Designing a minibinder against the strands of an AAA ATPase domain

This site poses two chemical problems at once: its strands offer backbone groups that need hydrogen-bond partners, and the side chains around them form a hydrophobic surface bordered by charges. The target is an AAA ATPase domain-containing protein from Nitrosomonas ureae, and the binder is a 63-residue minibinder. All structures and binding outcomes here are computational estimates, and none has been measured.

Target sequence: MLVGIDFNFKEFSLMAKSMNLDAKKQALEGIFLQFNVDHKSFRKRLDEHFDILKKAKEKLEEGSKEGITENDVAILIGSERIDYIVEEWQKLLEKRKNLFEPIDTYISIINNMMQRKTFKINDQNELEITTQSGKSLEIHDLSSGEKQLLIILGEALLQEKNQWVYIADEPELSLHVRWQEKLVENLRAINSNSQIIFATHSPDIVSQFNDNVFDMEKILQ

Starting binder: SPPVYIISLPKPKPGETLTTEIKFKFKKIKGKIYAVYMHIRQYNDKGELKHEAEIEIEDIEDN

This is the structural model for those sequences.
Amino acid sequence: MLVGIDFNFKEFSLMAKSMNLDAKKQALEGIFLQFNVDHKSFRKRLDEHFDILKKAKEKLEEGSKEGITENDVAILIGSERIDYIVEEWQKLLEKRKNLFEPIDTYISIINNMMQRKTFKINDQNELEITTQSGKSLEIHDLSSGEKQLLIILGEALLQEKNQWVYIADEPELSLHVRWQEKLVENLRAINSNSQIIFATHSPDIVSQFNDNVFDMEKILQ
Amino acid sequence: SPPVYIISLPKPKPGETLTTEIKFKFKKIKGKIYAVYMHIRQYNDKGELKHEAEIEIEDIEDN
């Protein structure tokens, strides 16, 4: 027996008319697919549930009191709890994405730039490095240029997408020329909110920019 | 995204060393700190000023 439900049929009829059951169903489908739920069993139960919701919605849209039960009203009120669950789940996914996306981007960039090595974060949140032959390396086994690249990109990761002022004098030293060309692009892929100011000799960095390049030889005294 | 600023330093000539000095002024705009000014000086080994520039950074997003 449902108690405490206020039966204003005009308000419930208006609520029923404003519902988008297809949107609710699609949102809930998206959540369950992320949990890797059994597709056939889940699909059947979802379809059956939303058919019941659709019938209850149609009864209340007609505005007739005959044939409407407390169960019909409770089912439709319960569907608003689906909206709440979807919203809270989307907030959770966004928080997880914001936490892990910069780390994933950092690892992806490094693996693309250092093709003879593979970098990953293990279950203990430690950086693992393996060669093409499958042998493990420690950070101290890396070249000075490889270490410098990890440090520079890691400094951007530590900014946590906050607005920082990142100032570097000759950040390109020890870096391979192909890494220099992509340095600023890769830093901004990790954190696009920082103000970046580089003083550099590198034509490979300078050539990536058309604006805001200040050539010290050409600036009049 | 705030703009990127690149200061292109001249390559030193053989046997030449240049020291770069950059002085910044910062400003807080809507709770965020930005560099808004740079004063750049380059000196040779003898302490002689070789290059100097002042740059105001005006394209800072205020939203």

The binder's first strand lies between two target strands, pairing with Ile196 to Thr200 on one side and Asn212 to Met216 on the other. Residues cited with numbers up to 63 are the binder's, and those above 160 are the target's. Each mutant is made from the best design so far, the incumbent.

The first mutant has glutamine in place of Lys11, arginine for Thr20, threonine for Val36 and lysine for Glu48. Lys11 grazes the target's His201, and the others have no lasting contact. The result is predicted to grip more firmly and becomes the incumbent. Gln11 hydrogen-bonds to the His201 backbone, and Arg20, on the second strand, forms salt bridges with Asp169 and Glu170. Charge pairing plausibly helps, though no edit is isolated.

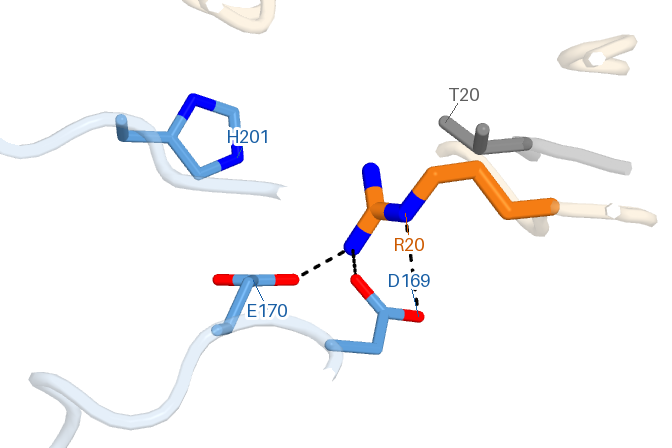
Arginine in place of Thr20 near Asp169, Glu170 and His201, with the old side chain gray, the new one orange and target residues blue. Dashes in these pictures mark polar contacts in a single prediction; only those that persist from model to model count as bonds in the text.

Next come leucine in place of Val4, isoleucine for Tyr5 and isoleucine for Leu9, in and around the first strand. Val4 touches Val184, Ile196 and Phe209, Tyr5 meets Asn212 and Phe214, and Leu9 lies along Ala199 to His201. This mutant is a stronger binder in the prediction, so its edits are kept. Leu4 adds Arg188 and Asn212, Ile5 trades Asn212 for Ile197, and Ile9 adds Met216, suggesting a closer hydrophobic fit.

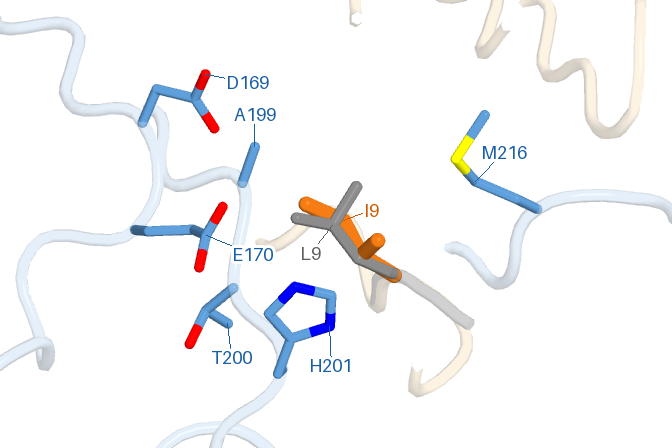
Isoleucine in place of Leu9, with the target's Ala199, His201 and Met216.

Another mutant restores Val4, Tyr5 and Glu48, giving up Leu4, Ile5 and a Lys48 that now reaches Gln221. The binder is expected to hold on far more loosely than the incumbent. Positions 4 and 5 revert to their earlier contacts and position 48 releases Gln221, any of which could contribute.

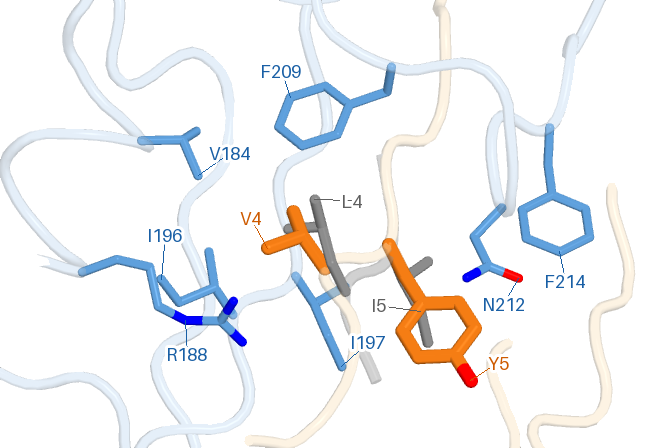
Tyrosine in place of Ile5 and valine for Leu4, with the target's Val184, Ile197, Phe209 and Phe214.

Threonine in place of Ile57 changes a fourth-strand residue that only brushes Gln195. The edit reduces predicted binding. Thr57 has no stable target contact, and binder residues 49 and 50 lose contacts with Ile219, so isoleucine may help position this part of the binder.

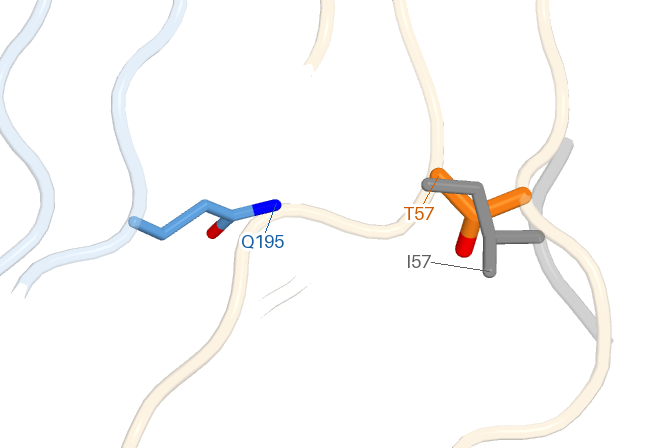
Threonine in place of Ile57, with the target's Gln195.

Isoleucine in place of Pro3 comes with valine for Ile6, lysine for Ser8 and aspartate for Phe24. Pro3 bonds to Gln195 and Ser8 to Asp215, Ile6 sits against Phe198, Ile205, Phe209 and Val213, and Phe24 covers Ile167 and Ile197. The mutant shows much poorer computed binding. Lys8 gains a salt bridge with Asp215, but Val6 loses Phe198 and Ile205, and Asp24 loses Ile197. Placing a carboxylate on a hydrophobic patch is probably costly.

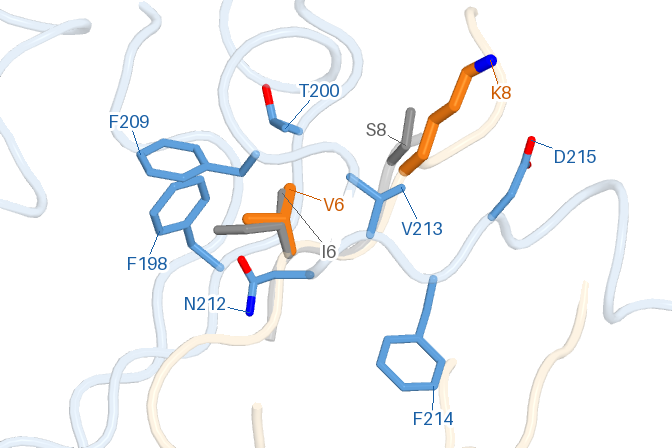
Valine in place of Ile6 and lysine for Ser8, with the target's Phe198, Phe209, Val213 and Asp215.

The next mutant has tyrosine in place of Ile9, phenylalanine for Gln42 and tyrosine for Glu52. Ile9 lies along Ala199 to His201, Gln42 touches Met216, and Glu52 pairs with the Glu217 backbone. It is predicted to perform about like the incumbent, which stays. Tyr9 hydrogen-bonds to Asp169, Phe42 moves to Leu220 and Tyr52 to Gln221, so gains may offset losses.

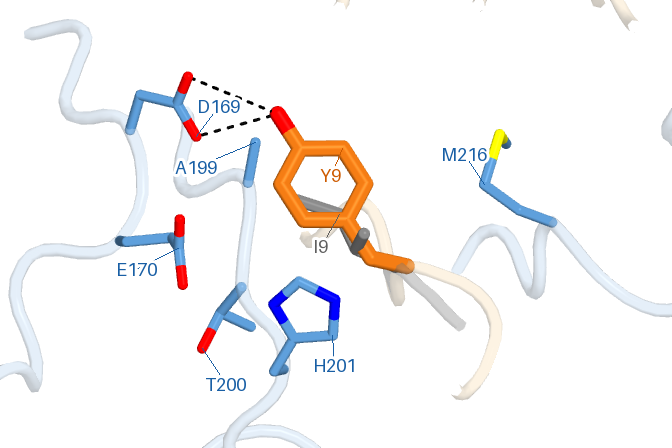
Tyrosine in place of Ile9, with the target's Asp169, Glu170 and His201.

Proline in place of Ala35 is combined with leucine for Lys48, arginine for Lys50 and aspartate for Glu52. The old residues hydrogen-bond to Gln195, Gln221, Ile219 and Glu217, respectively. The edits yield a binder expected to grip far less firmly. It cannot be placed reliably on the target, so contacts offer no explanation, although proline lacks a backbone NH and could disrupt the third strand.

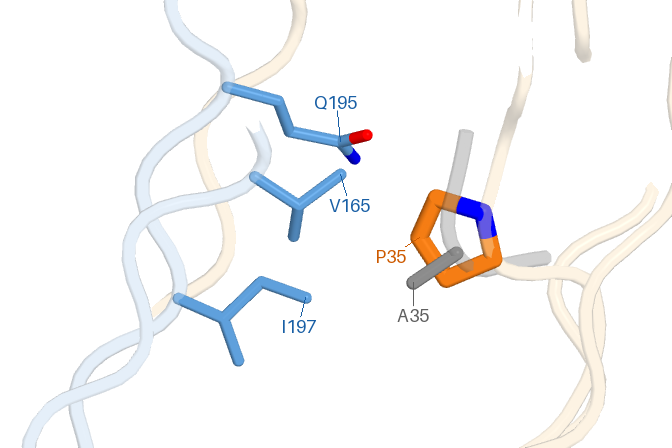
Proline in place of Ala35, with the target's Val165, Gln195 and Ile197.

Valine goes in place of both Ile5 and Ile9, with aspartate for Ala53. Ile5 touches Ile197 and Phe214, and the other two both reach Met216. This is modelled as a roughly equally effective binder and is not carried forward. All those contacts persist, which may be why the shorter valines suffice.

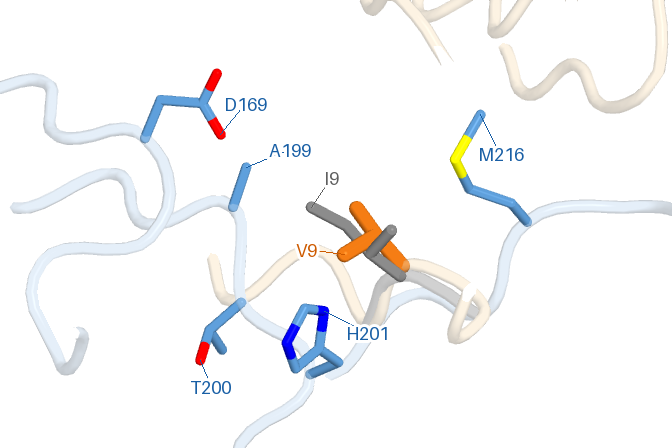
Valine in place of Ile9, with the target's Ala199, His201 and Met216.

Alanine in place of Ile7 trims a first-strand side chain that rests on Ala199. The binder is predicted to hold on about as tightly as the incumbent, which remains. Ala7 loses Ala199 but keeps the backbone bonds to Phe198 and Thr200, so the isoleucine side chain apparently adds little.

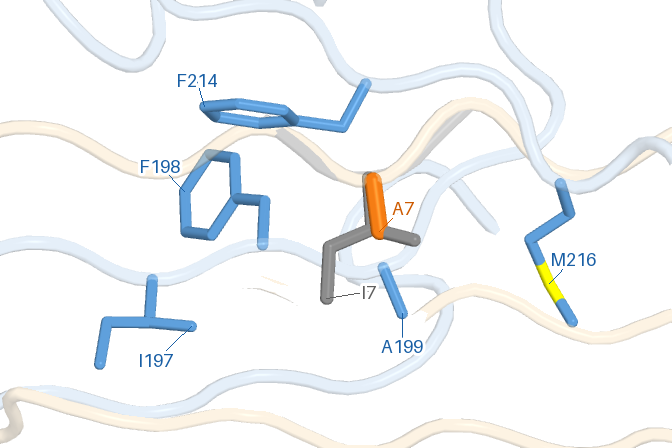
Alanine in place of Ile7, with the target's Phe198, Ala199 and Phe214.

Leucine in place of Pro3 comes with tyrosine for both Leu4 and Phe26, and lysine for Arg41. Pro3 bonds to Gln195, Leu4 occupies the patch around Ile196, Phe26 touches Val165, and Arg41 skims Met216. Together the edits sharply reduce computed binding. Tyr4 hydrogen-bonds to Arg188 but loses Ile196 and Asn212, while Leu3 pairs with Ile196 and Pro2 loses its packing. The binder's N-terminus seems to be displaced.

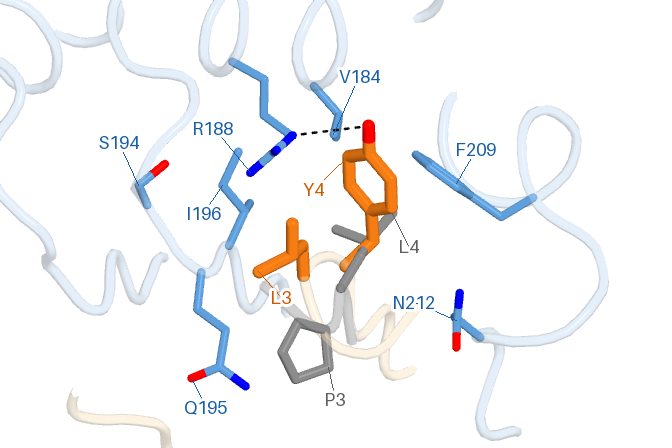
Tyrosine in place of Leu4 and leucine for Pro3, with the target's Arg188, Ile196 and Phe209.

Phenylalanine in place of Ile7 enlarges the side chain resting on Ala199. This mutant shows better predicted binding and becomes the incumbent. Phe7 keeps Ala199 and the backbone bonds, and also reaches Phe214. Since alanine and isoleucine fare alike, the gain likely comes from a ring that spans both target strands.

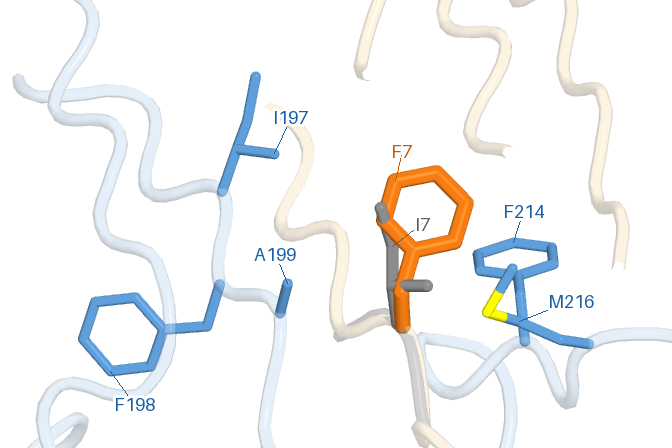
Phenylalanine in place of Ile7, with the target's Phe198, Ala199 and Phe214.

Next are lysine in place of Arg20, tyrosine for Ala35 and methionine for Gln42. The old residues contact the Asp169 and Glu170 pair, Gln195 and Met216, respectively. This binder is predicted to underperform the incumbent by a wide margin. Those contacts survive, but Tyr35 now presses on Val165 and Ile197 while Phe26 loses Val165, which suggests crowding.

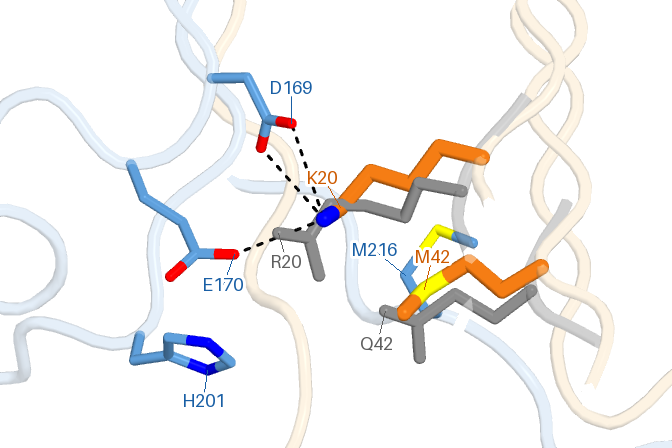
Lysine in place of Arg20 and methionine for Gln42, with the target's Asp169, Glu170 and Met216.

Leucine in place of Ala35, whose backbone bonds to Gln195, is then tried alone. It yields a binder that grips far less firmly in the prediction. No dependable bound arrangement emerges, so a shortage of room is only an inference, but this position alone can evidently cause a large loss.

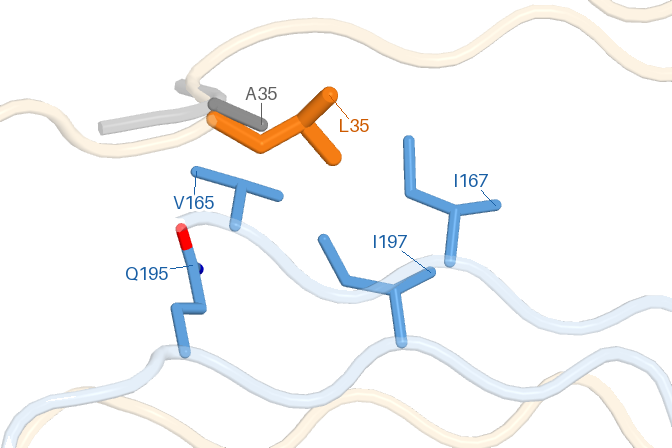
Leucine in place of Ala35, with the target's Val165, Ile167, Gln195 and Ile197.

Arginine in place of Tyr34 replaces a third-strand ring lying against Gln163. The mutant is computed to be a much weaker binder. Arg34 turns to Asn193 and Gln195, and the binder's Ile33 loses its backbone bond to Gln163. The tyrosine may hold this stretch in position.

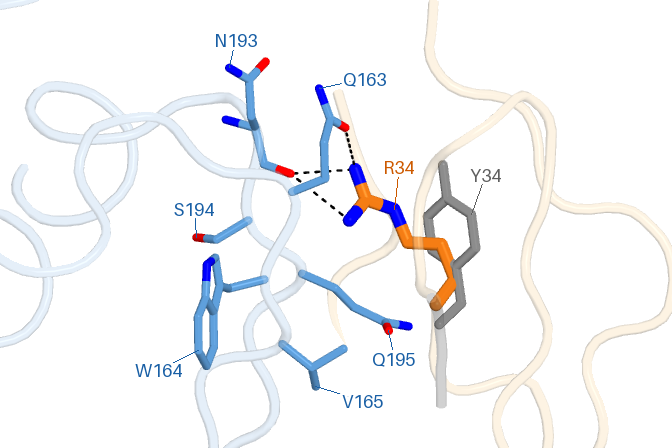
Arginine in place of Tyr34, with the target's Gln163, Asn193 and Gln195.

Methionine in place of Ile6 joins tryptophan for Phe24, glycine for Ala35 and arginine for Met38. Ile6 touches Phe209 and Val213, Phe24 and Met38 share Ile197, and Ala35 bonds to Gln195. The binder is expected to hold on far more loosely. Met6 reaches more residues, but Trp24 loses Ile197 and Arg38 takes Asp169 from Arg20. Glycine may also loosen the strand, and these effects cannot be separated.

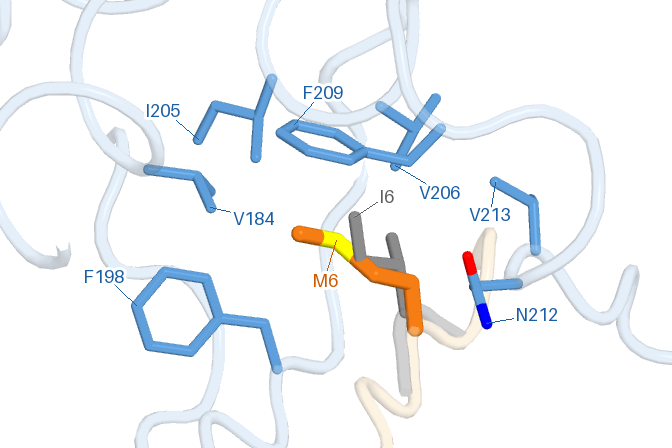
Methionine in place of Ile6, with the target's Val184, Val206, Phe209 and Val213.

Glutamate in place of Leu4 comes with tyrosine for Pro10, phenylalanine for Gln42 and arginine for His51. Leu4 fills its hydrophobic patch, and the others touch Met216. The edits greatly reduce modelled binding. The binder shifts, leaving Glu4 with only glancing contacts while Ile5 takes over Val184, Arg188 and Phe209. The patch probably rejects the charge.

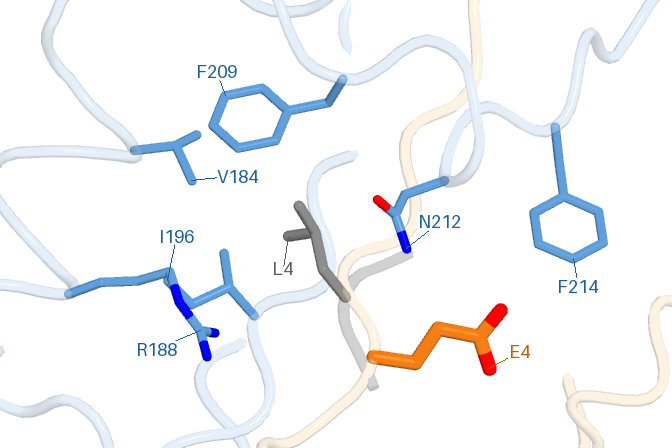
Glutamate in place of Leu4, with the target's Val184, Arg188, Ile196 and Phe209.

Tyrosine in place of Leu49 alters a loop residue that leans on Ile219. The mutant shows poorer predicted binding. Tyr49 finds no lasting partner, and Pro10 and Gln42 lose Met216, so leucine likely helps secure the target's C-terminal stretch.

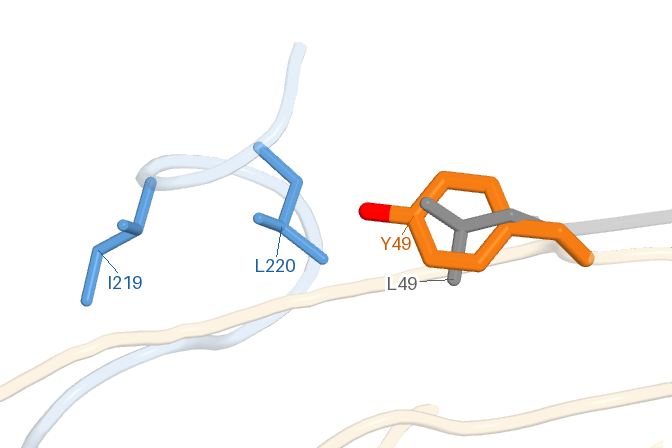
Tyrosine in place of Leu49, with the target's Ile219 and Leu220.

Leucine in place of Ile9 restores the original residue beside Ala199, Thr200 and His201. This binder is predicted to perform about like the incumbent, so Ile9 stays. Leucine covers the same residues, which suggests that the second mutant's gain owes more to positions 4 and 5.

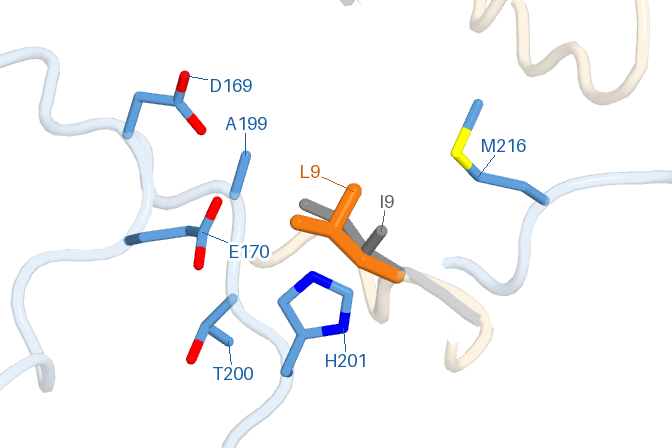
Leucine in place of Ile9, with the target's Ala199, Thr200 and His201.

The best design overall is the Phe7 mutant, which also carries Leu4, Ile5, Ile9, Gln11, Arg20, Thr36 and Lys48. It is predicted to bind far better than the starting binder, with a confidently modelled interface.

Final binder: SPPLIIFSIPQPKPGETLTREIKFKFKKIKGKIYATYMHIRQYNDKGKLKHEAEIEIEDIEDN

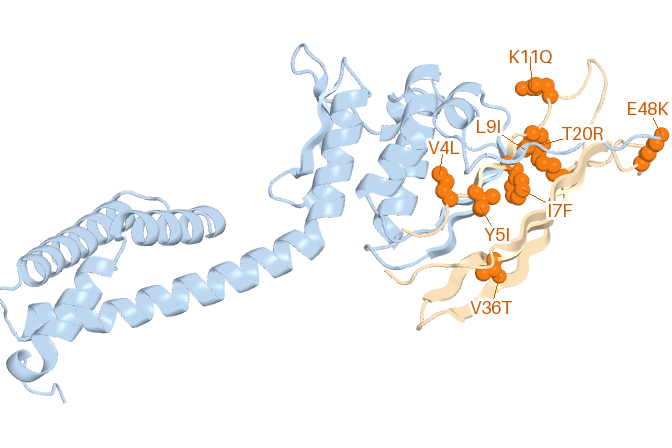
The final complex, with the target pale blue, the binder pale orange and side chains that differ from the start as orange spheres.

The predictions favor a binder strand that pairs with both target strands and carries well-fitted hydrophobic side chains: leucine at 4 against Val184, Ile196 and Phe209, isoleucine or valine at 5 against Ile197, isoleucine at 6, and phenylalanine at 7 reaching Phe214. Only the Phe7 gain is isolated by a single edit, and nearby position 9 tolerates several side chains. Around this core, they favor Arg20 beside Asp169 and Glu170, Phe24 and Phe26 over the hydrophobic sheet, Tyr34 against Gln163, alanine at 35, and the aliphatic Leu49 and Ile57.

They disfavor leucine at 35, arginine at 34, tyrosine at 49 and threonine at 57. On the weaker evidence of combined edits, they also argue against proline, tyrosine or glycine at 35, a charge or a large ring at 4, and an acid at 24. An added salt bridge does not rescue predicted binding in the mutants that also give up hydrophobic packing.